# Editing a nanobody against a DUF2442 protein

The target was a bacterial DUF2442 domain-containing protein.

Target sequence: MTHPIYKILSIKIIAPYTLELMFDDNTVKKIDFRNILHGEMFTPLKDLKLFNQVKIDPEVFTIVWPNGADFDPALLHDWEKHEKELVERLTLKDSIT

Starting nanobody, numbered sequentially along the chain: AVQLQASGGGFVQPGGSLRLSCAASGFTFSLYNMGWFRQAPGKEREFVSYIQAITGATYYEDSVKGRFTISRDNSKNTVYLQMNSLRAEDTATYYCAAGDPTSRGIRPYKYSYWGQGTQVTVSS

Co-folded model of the target and the binder:
């Protein structure tokens, strides 16, 4: 295995578009998703009612929304390292499509 | 038009090696997770490996860990699967696919673009 496989064990909605996530390595992360709501899969989540339907997929242990949007847990676990690049790539996908 | 062209399959004896390639065009390659899936006759398509667009992280189905290595070269718009220590159970059509850079890409529905596949046959 080249990289750790993280599992997300729990979710709390702690503010609009902000989730608290607990990982299987006992890391707790608070992530504001507002800046990443771009592109075909994530733009619909600007509707807070849809955003708040987030759940843990029990087969793969990551967060998922009813429209199928999800995240690789490693992106969330190390969010601070990846957020800027993720925002850029999602914004570029908006421009291309 | 989007195209994913898989190649490098063939016949190999158990214990042998093959390197699959998947050349991409028609989309911005660096923005996509790239994955390999396989399907044997009479079985469901199964996850083999994917490489994360943003982090470069690599993931493998348990039965191929330590034997297969996924890699990508964004300058050539190509994803690779190095397959070592091949076994009869690895016999399948191997498909490359491109999907959203955020996703946990172990399920086929996470992938928007699919290659035609390349056949790998492992027999003595």
């Amino acid at each position: 295995m080249t990289h750790p496989i993280y599992k997300i064990l729990s979710i709390k909605i702690i503010a609009p578009y902000t989730l608290e996530l607990m990982f299987d390595d006992n890391t707790v992360k608070k992530i504001d998703f507002r800046n990443i709501l771009h592109g075909e899969m994530f733009t619909p989540l600007k509707d807070l009612k849809l955003f708040n339907q987030v759940k843990i997929d029990p087969e793969v242990f990551t967060i998922v929304w009813p429209n199928g949007a999800d995240f690789d847990p490693a992106l969330l676990h190390d969010w601070e390292k990846h957020e800027k690049e993720l925002v850029e790539r999602l914004t570029l996908k908006d421009s291309i499509t | 038009a989007v195209q994913l062209q898989a190649s490098g399959g063939g016949f190999v004896q158990p214990g042998g090696s093959l390197r699959l390639s998947c050349a991409a065009s028609g989309f911005t390659f660096s923005l996509y997770n790239m994955g390999w899936f396989r399907q044997a006759p009479g079985k469901e398509r199964e996850f083999v490996s994917y490489i994360q667009a943003i982090t470069g992280a690599t993931y493998y189905e348990d039965s191929v860990k330590g034997r297969f290595t996924i890699s990508r070269d964004n300058s050539k718009n190509t994803v690779y699967l190095q397959m070592n220590s091949l076994r009869a159970e690895d016999t399948a059509t191997y498909y490359c696919a491109a999907g959203d850079p955020t996703s946990r890409g172990i399920r086929p529905y996470k992938y928007s673009y699919w290659g035609q596949g390349t056949q790998v046959t492992v027999s003595s």

Nothing here was measured: every structure and every effect on binding is a computed prediction.

## 1. Ile54Asp and Arg107Ile

In the nanobody's CDR2, Ile54 rested against target residues Leu75, His82, Glu85, Leu86 and Arg89. In CDR3, Arg107 formed salt bridges with the target's Asp57 and Glu59.

In the computational screen, Ile54Asp with Arg107Ile was predicted to weaken binding greatly, so the starting nanobody remained the working design. No reliable complex emerged. Burying a carboxylate against leucines was probably costly, though removing the salt bridges may also have contributed.

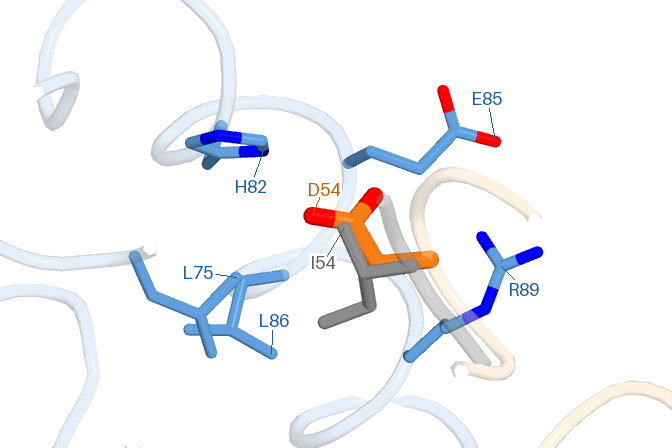
Ile54Asp, with the old side chain gray, the new one orange, and target residues Leu75, His82, Glu85, Leu86 and Arg89 blue. Only one of the repeated predictions is pictured each time, with dashes for its possible hydrogen bonds; some don't hold up in repeat predictions, and the text doesn't count them.

## 2. Ala53Ser and Ser103Gly

Ala53 in CDR2 grazed the target's Arg89, and Ser103 in CDR3 hydrogen-bonded to its Asp70. The predicted affinity with Ala53Ser and Ser103Gly roughly equalled that of the working design, and neither was kept.

Ser53 made backbone and side-chain hydrogen bonds to Arg89, while Gly103 lacked the hydroxyl to bond with Asp70. The gain and loss may have cancelled.

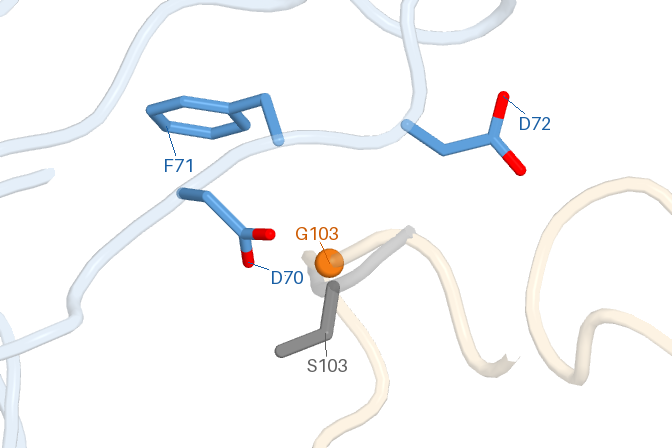
Ser103Gly beside target residues Asp70, Phe71 and Asp72.

## 3. Ile54Leu and Arg107Gly

These edits reshaped the side chain lying on the target's helices around Leu75 and Leu86, and removed the one paired with its Asp57 and Glu59. The variant gave about the same predicted affinity and was set aside.

Leu54 kept all of isoleucine's partners, whereas Gly107 made no lasting contact. This suggested that a similar hydrophobic residue could serve at 54, and that the salt bridges were dispensable.

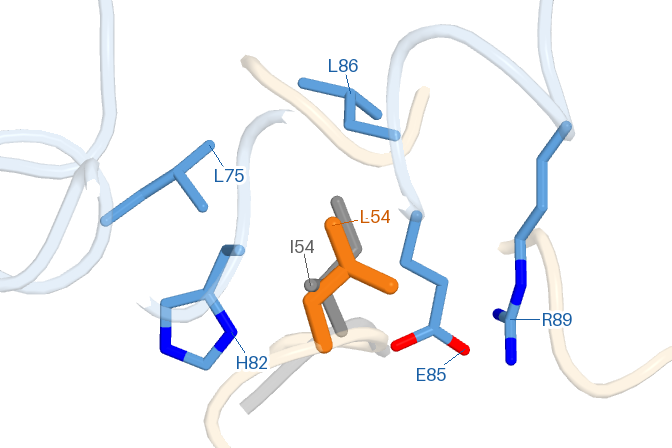
Ile54Leu among target residues Leu75, His82, Glu85, Leu86 and Arg89.

## 4. Gln52Ala and Ile54Gln

Both edits fell in CDR2, where Gln52 lay against the target's Asp72 and Leu75, next to the helical patch covered by Ile54. The predicted effect on affinity was severely detrimental, and both were dropped.

The nanobody could not be placed with confidence. Alanine may have left a gap, while glutamine at 54 brought a polar amide to a partly nonpolar surface.

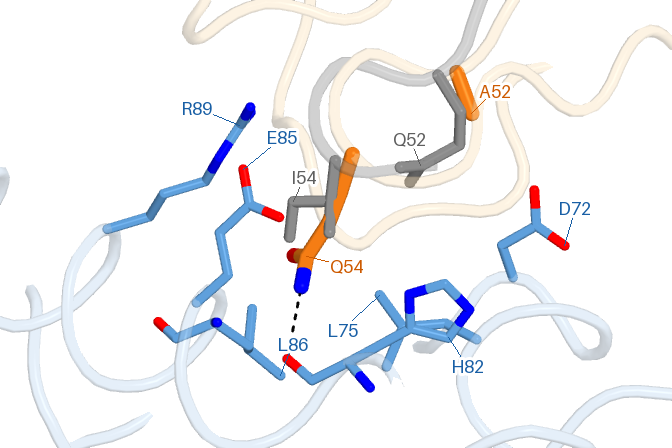
Gln52Ala and Ile54Gln with target residues Asp72, Leu75, His82, Glu85, Leu86 and Arg89.

## 5. Asp100Asn

Asp100 in CDR3 only brushed the target's Met41 and Lys93. Replacing it with neutral asparagine was predicted to leave binding essentially unchanged, so the working design stood.

Asn100 likewise sat loosely near these residues and the target's Phe42. The negative charge apparently mattered little here.

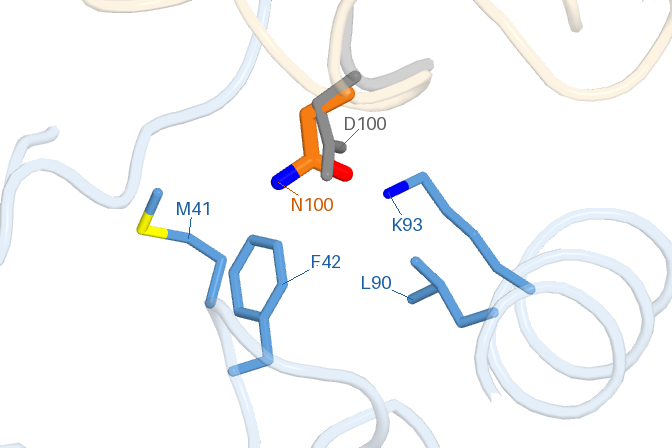
Asp100Asn near target residues Met41, Phe42, Leu90 and Lys93.

## 6. Ile54Lys and Thr102Val

Ile54 covered the helical patch. Thr102 in CDR3 nestled against the target's Phe42, Phe71, Leu86 and Leu90, and hydrogen-bonded to the backbone of its Asp70 and Asp72. The computed affinity with Ile54Lys and Thr102Val trailed far behind that of the working design, and the pair was discarded.

No trustworthy binding arrangement was found. Lysine put a charge near leucines, and valine lacked the hydroxyl that had bonded to Asp70. Either could have been responsible.

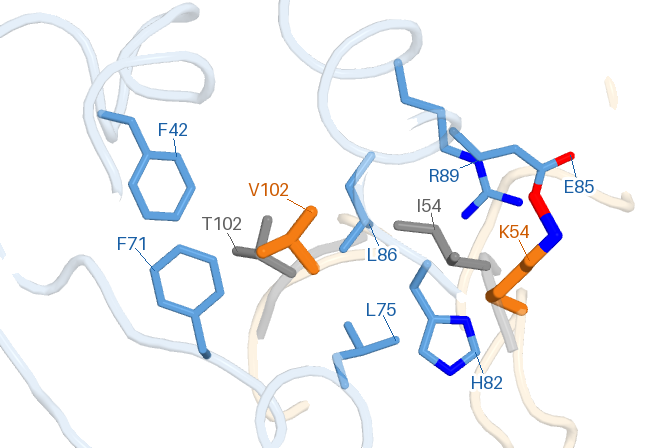
Thr102Val and Ile54Lys with target residues including Phe42, Phe71, Leu75 and Leu86.

## 7. Ile106Val

Ile106 in CDR3 leaned on the target's Val60. Shortening it to valine left predicted affinity about level, and the edit was not adopted.

Val106 only just reached Val60, implying that close packing there contributed little.

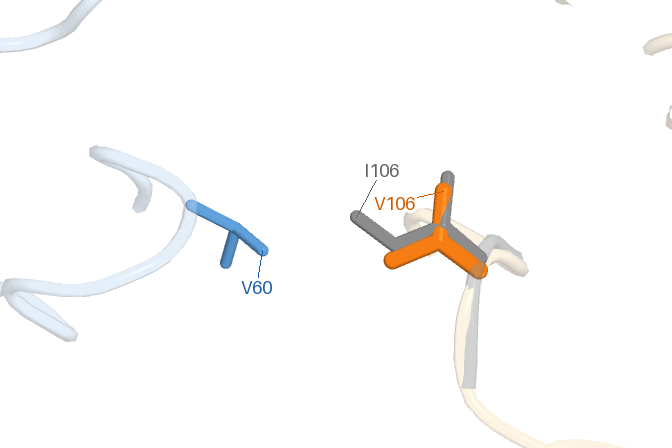
Ile106Val beside target residue Val60.

## 8. Lys110Arg

Lys110 in CDR3 formed a salt bridge with the target's Asp70 and a hydrogen bond to its Gly68 backbone. Lys110Arg had no appreciable expected effect on affinity, so lysine stayed.

Arg110 preserved both interactions and added packing against Gly68, while the binder's Thr55 lost its contacts with the target helices. Either positive side chain seemed adequate.

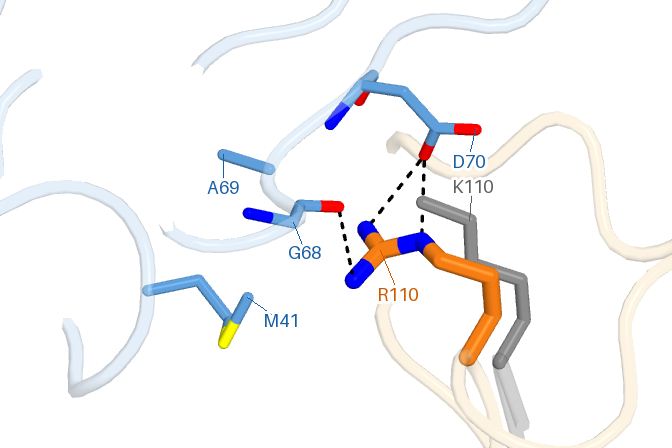
Lys110Arg with target residues Met41, Gly68, Ala69 and Asp70.

## 9. Tyr32Gln and Gln52Asp

Tyr32 in CDR1 skimmed the target's Lys93, and Gln52 contacted its Asp72 and Leu75. In the screen, Tyr32Gln with Gln52Asp was predicted to weaken binding sharply, and neither went forward.

The complex was too uncertain to assign contacts. Repulsion between the new Asp52 and the target's Asp72 was a plausible cause, although losing the tyrosine could not be excluded.

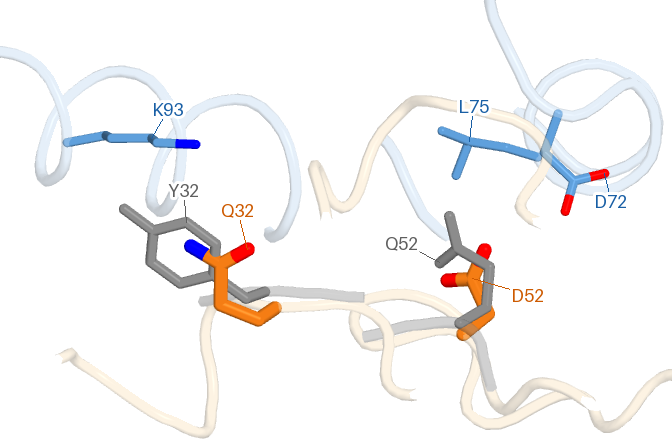
Gln52Asp and Tyr32Gln with target residues Asp72, Leu75 and Lys93.

## 10. Arg104Phe

Arg104 in CDR3 lay across the target's Val60, Thr62 and Pro73 and hydrogen-bonded to the Val60 backbone. The predicted affinity conferred by Arg104Phe exceeded that of the working design, and this variant took its place.

Phe104 packed against the target's His3, Pro4, Val60, Asp72 and Pro73, and its backbone bonded to Asp70. An aromatic ring probably suited this valine- and proline-lined surface better than a flexible, charged chain. The binder's Leu31 and Tyr32 also settled against the target's Lys93, while a few other contacts loosened.

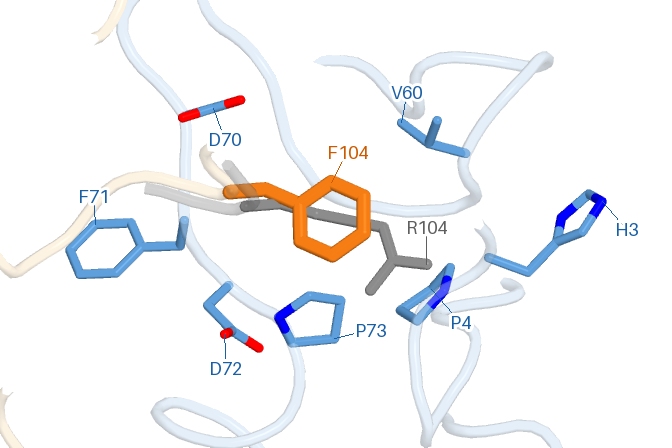
Arg104Phe among target residues His3, Pro4, Val60, Asp70, Phe71, Asp72 and Pro73.

## 11. Leu31Gln and Tyr59Phe

Leu31 in CDR1 rested on the target's Arg89, Leu92 and Lys93. Tyr59 in CDR2 touched its Ile5 and hydrogen-bonded to its Asp72. The modelled effect of Leu31Gln with Tyr59Phe on affinity was detrimental, and both were rejected.

Gln31 retained only a glancing contact with Arg89, and Phe59 kept Ile5 but lost Asp72. Reduced hydrophobic packing, the missing hydroxyl, or both could explain the decline.

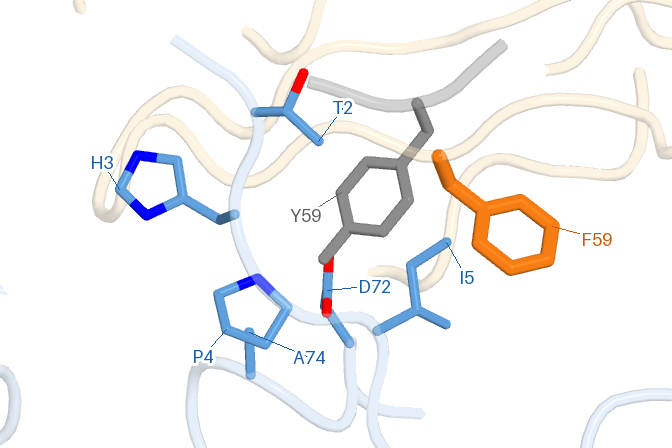
Tyr59Phe with target residues Thr2, His3, Pro4, Ile5, Asp72 and Ala74.

## 12. Leu31Val

This edit shortened the leucine lying on the target's Arg89, Leu92 and Lys93. The variant came out about even in predicted affinity and was not retained.

Val31 still contacted Arg89 and Leu92, though not Lys93. A smaller nonpolar side chain apparently covered enough of this helix.

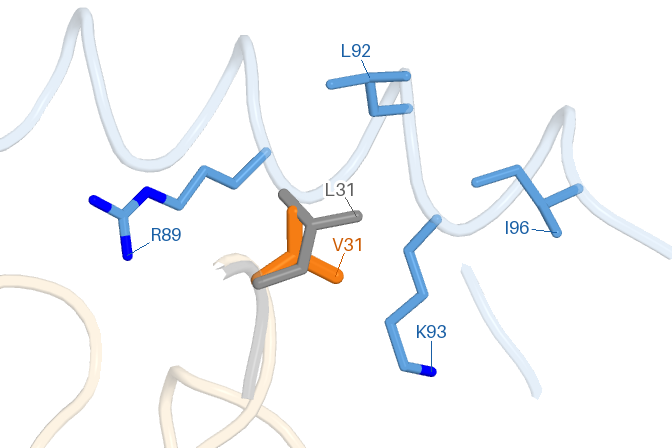
Leu31Val beside target residues Arg89, Leu92, Lys93 and Ile96.

## 13. Ile106Pro and Tyr109Glu

In the working design's CDR3, Ile106 lightly touched the target's Thr2 and Val60, and Tyr109 grazed its Gly68. Ile106Pro with Tyr109Glu was predicted to weaken binding, and the variant was dropped.

Neither new residue held a stable target contact, and the binder's Tyr59 lost its hydrogen bond to the target's Asp72. Because the original contacts were so light, the cause may have been indirect, such as proline constraining the loop.

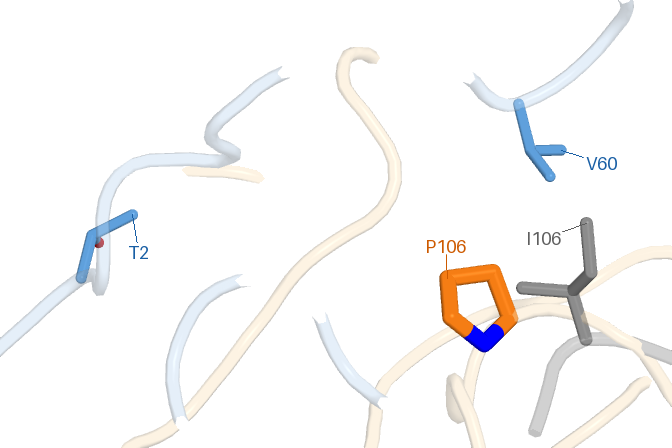
Ile106Pro with target residues Thr2 and Val60.

## 14. Ser30Asp and Phe104His

Ser30 in CDR1 bonded through its backbone to the target's Arg89, while Phe104 occupied the surface around its Pro4, Val60 and Pro73. The expected affinity with Ser30Asp and Phe104His fell below that of the working design, which stayed unchanged.

Both backbone hydrogen bonds survived. His104 contacted the target's Val60, Thr62 and Pro73 but no longer packed against His3, Pro4 or Asp72. Its smaller, more polar ring may have fitted less well, though the new charge at 30 was not tested separately.

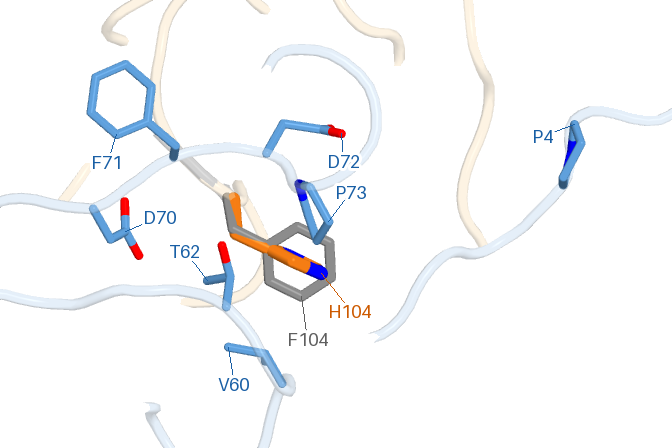
Phe104His among target residues Pro4, Val60, Thr62, Asp70, Phe71, Asp72 and Pro73.

## 15. Asp100Glu

The binder's Asp100 now formed a salt bridge with the target's Lys93. Lengthening it to glutamate yielded similar predicted affinity, and the edit was left behind.

Glu100 kept the bridge and reached the target's Met41, but also approached its Glu40. Repulsion between the acids may have offset the added packing.

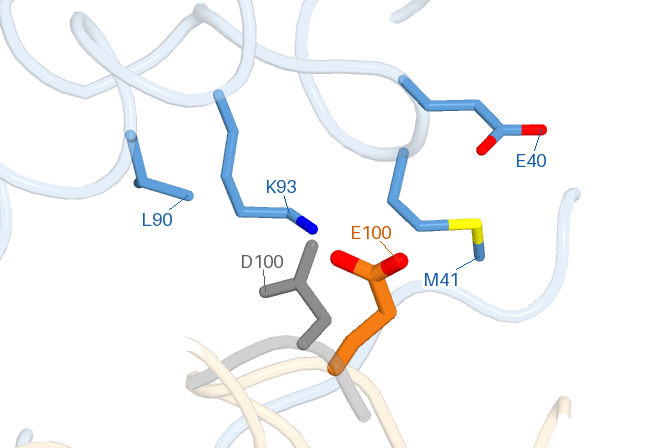
Asp100Glu near target residues Glu40, Met41, Leu90 and Lys93.

## 16. Pro101Leu and Ile106Phe

Both CDR3 residues made only marginal contacts: Pro101 with the target's Leu75, Leu86, Leu90 and Lys93, and Ile106 with its Thr2 and Val60. The predicted effect of Pro101Leu with Ile106Phe on affinity was beneficial, and both joined Phe104 in the working design.

Leu101 pressed against the target's Leu86, Arg89 and Leu90, whereas Phe106 merely brushed its Ile5. Fuller hydrophobic coverage of the helix was a plausible reason, but neither edit was tried alone.

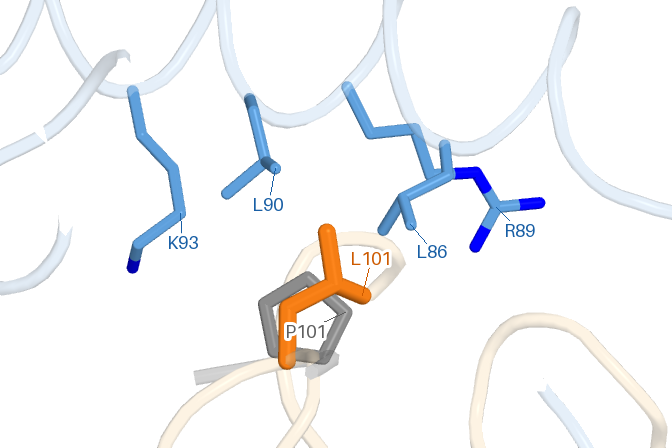
Pro101Leu beside target residues Leu86, Arg89, Leu90 and Lys93.

## 17. Asp100Asn and Tyr109Glu

In the updated CDR3, Asp100 sat loosely by the target's Met41 and Lys93, and Tyr109 had no persistent partner. In the screen, Asp100Asn with Tyr109Glu was predicted to strengthen binding, and both were carried forward.

Asn100 made the same faint contacts and Glu109 held none, so the contacts did not explain the gain. Asp100Asn had earlier been neutral and Tyr109Glu part of an unfavorable pair, suggesting that their effects depended on the surrounding loop.

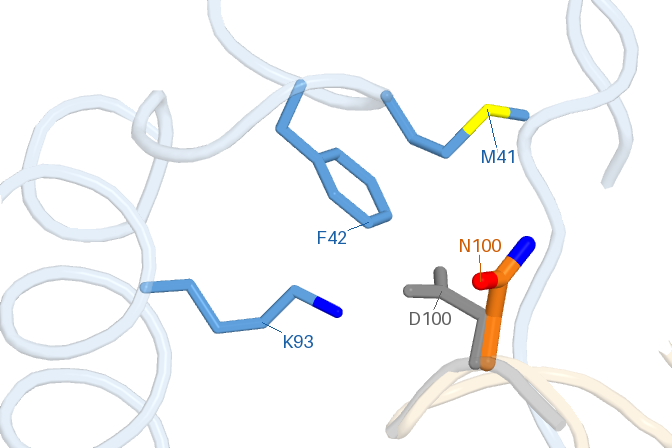
Asp100Asn near target residues Met41, Phe42 and Lys93.

## 18. Thr102Asn

Thr102 in CDR3 fitted against the target's Phe42, Phe71 and Leu86 while bonding to the backbone of its Asp70 and Asp72. The computed affinity conferred by Thr102Asn trailed that of the working design, so threonine stayed.

Asn102 preserved the hydrogen bonds and phenylalanine contacts but lost Leu86. New contacts from the binder's Tyr32 and Asn100 to the target's Lys93 did not compensate. Threonine's methyl group probably supplied a nonpolar fit that the amide could not.

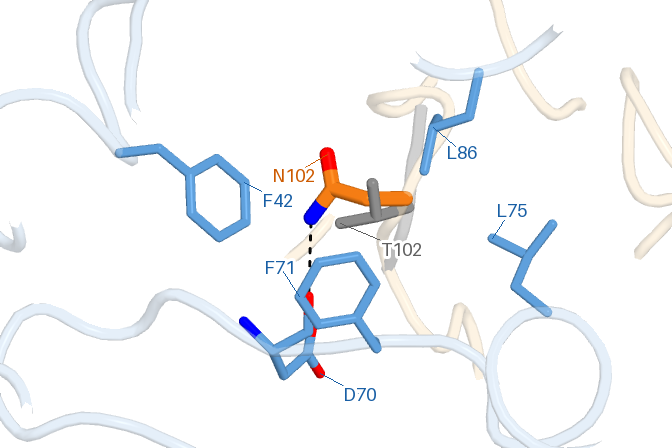
Thr102Asn among target residues Phe42, Asp70, Phe71, Leu75 and Leu86.

## The resulting design

The best design was variant 17, carrying Asp100Asn, Pro101Leu, Arg104Phe, Ile106Phe and Tyr109Glu, all in CDR3. It was predicted to bind far better than the starting nanobody, with a confidently modelled interface.

Final sequence: AVQLQASGGGFVQPGGSLRLSCAASGFTFSLYNMGWFRQAPGKEREFVSYIQAITGATYYEDSVKGRFTISRDNSKNTVYLQMNSLRAEDTATYYCAAGNLTSFGFRPEKYSYWGQGTQVTVSS

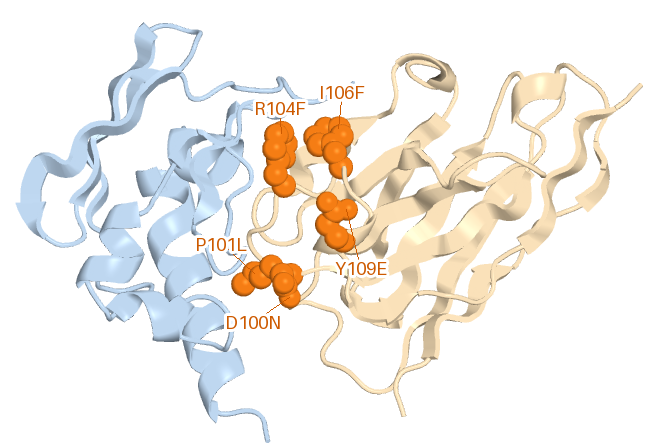
The final complex, with the target pale blue, the binder pale orange, and side chains that differ from the start as orange spheres.

## What this target wants from a binder

The predictions favored nonpolar coverage of two target surfaces. On the helices bearing Leu75, Leu86, Leu90 and Leu92, they preferred isoleucine or leucine at binder position 54, leucine or valine at 31, and leucine at 101, which arrived together with Phe106. Beside the target's Val60 and Pro73, they preferred phenylalanine at 104, the only gain traced to a single edit.

Around the target's Asp70 and Asp72, the favored designs kept polar partners: the binder's Tyr50, Gln52 and Tyr59, lysine or arginine at 110, and Thr102, which combined hydrogen bonding with nonpolar packing. The salt bridges from Arg107 appeared less important, and Asn100 with Glu109 helped for no evident structural reason.

The predictions argued against asparagine at 102. On the less direct evidence of paired edits, they also discouraged charged or polar residues at 54, alanine or aspartate at 52, glutamine at 31, histidine at 104, proline at 106, and removing the hydroxyl at 59 or 102.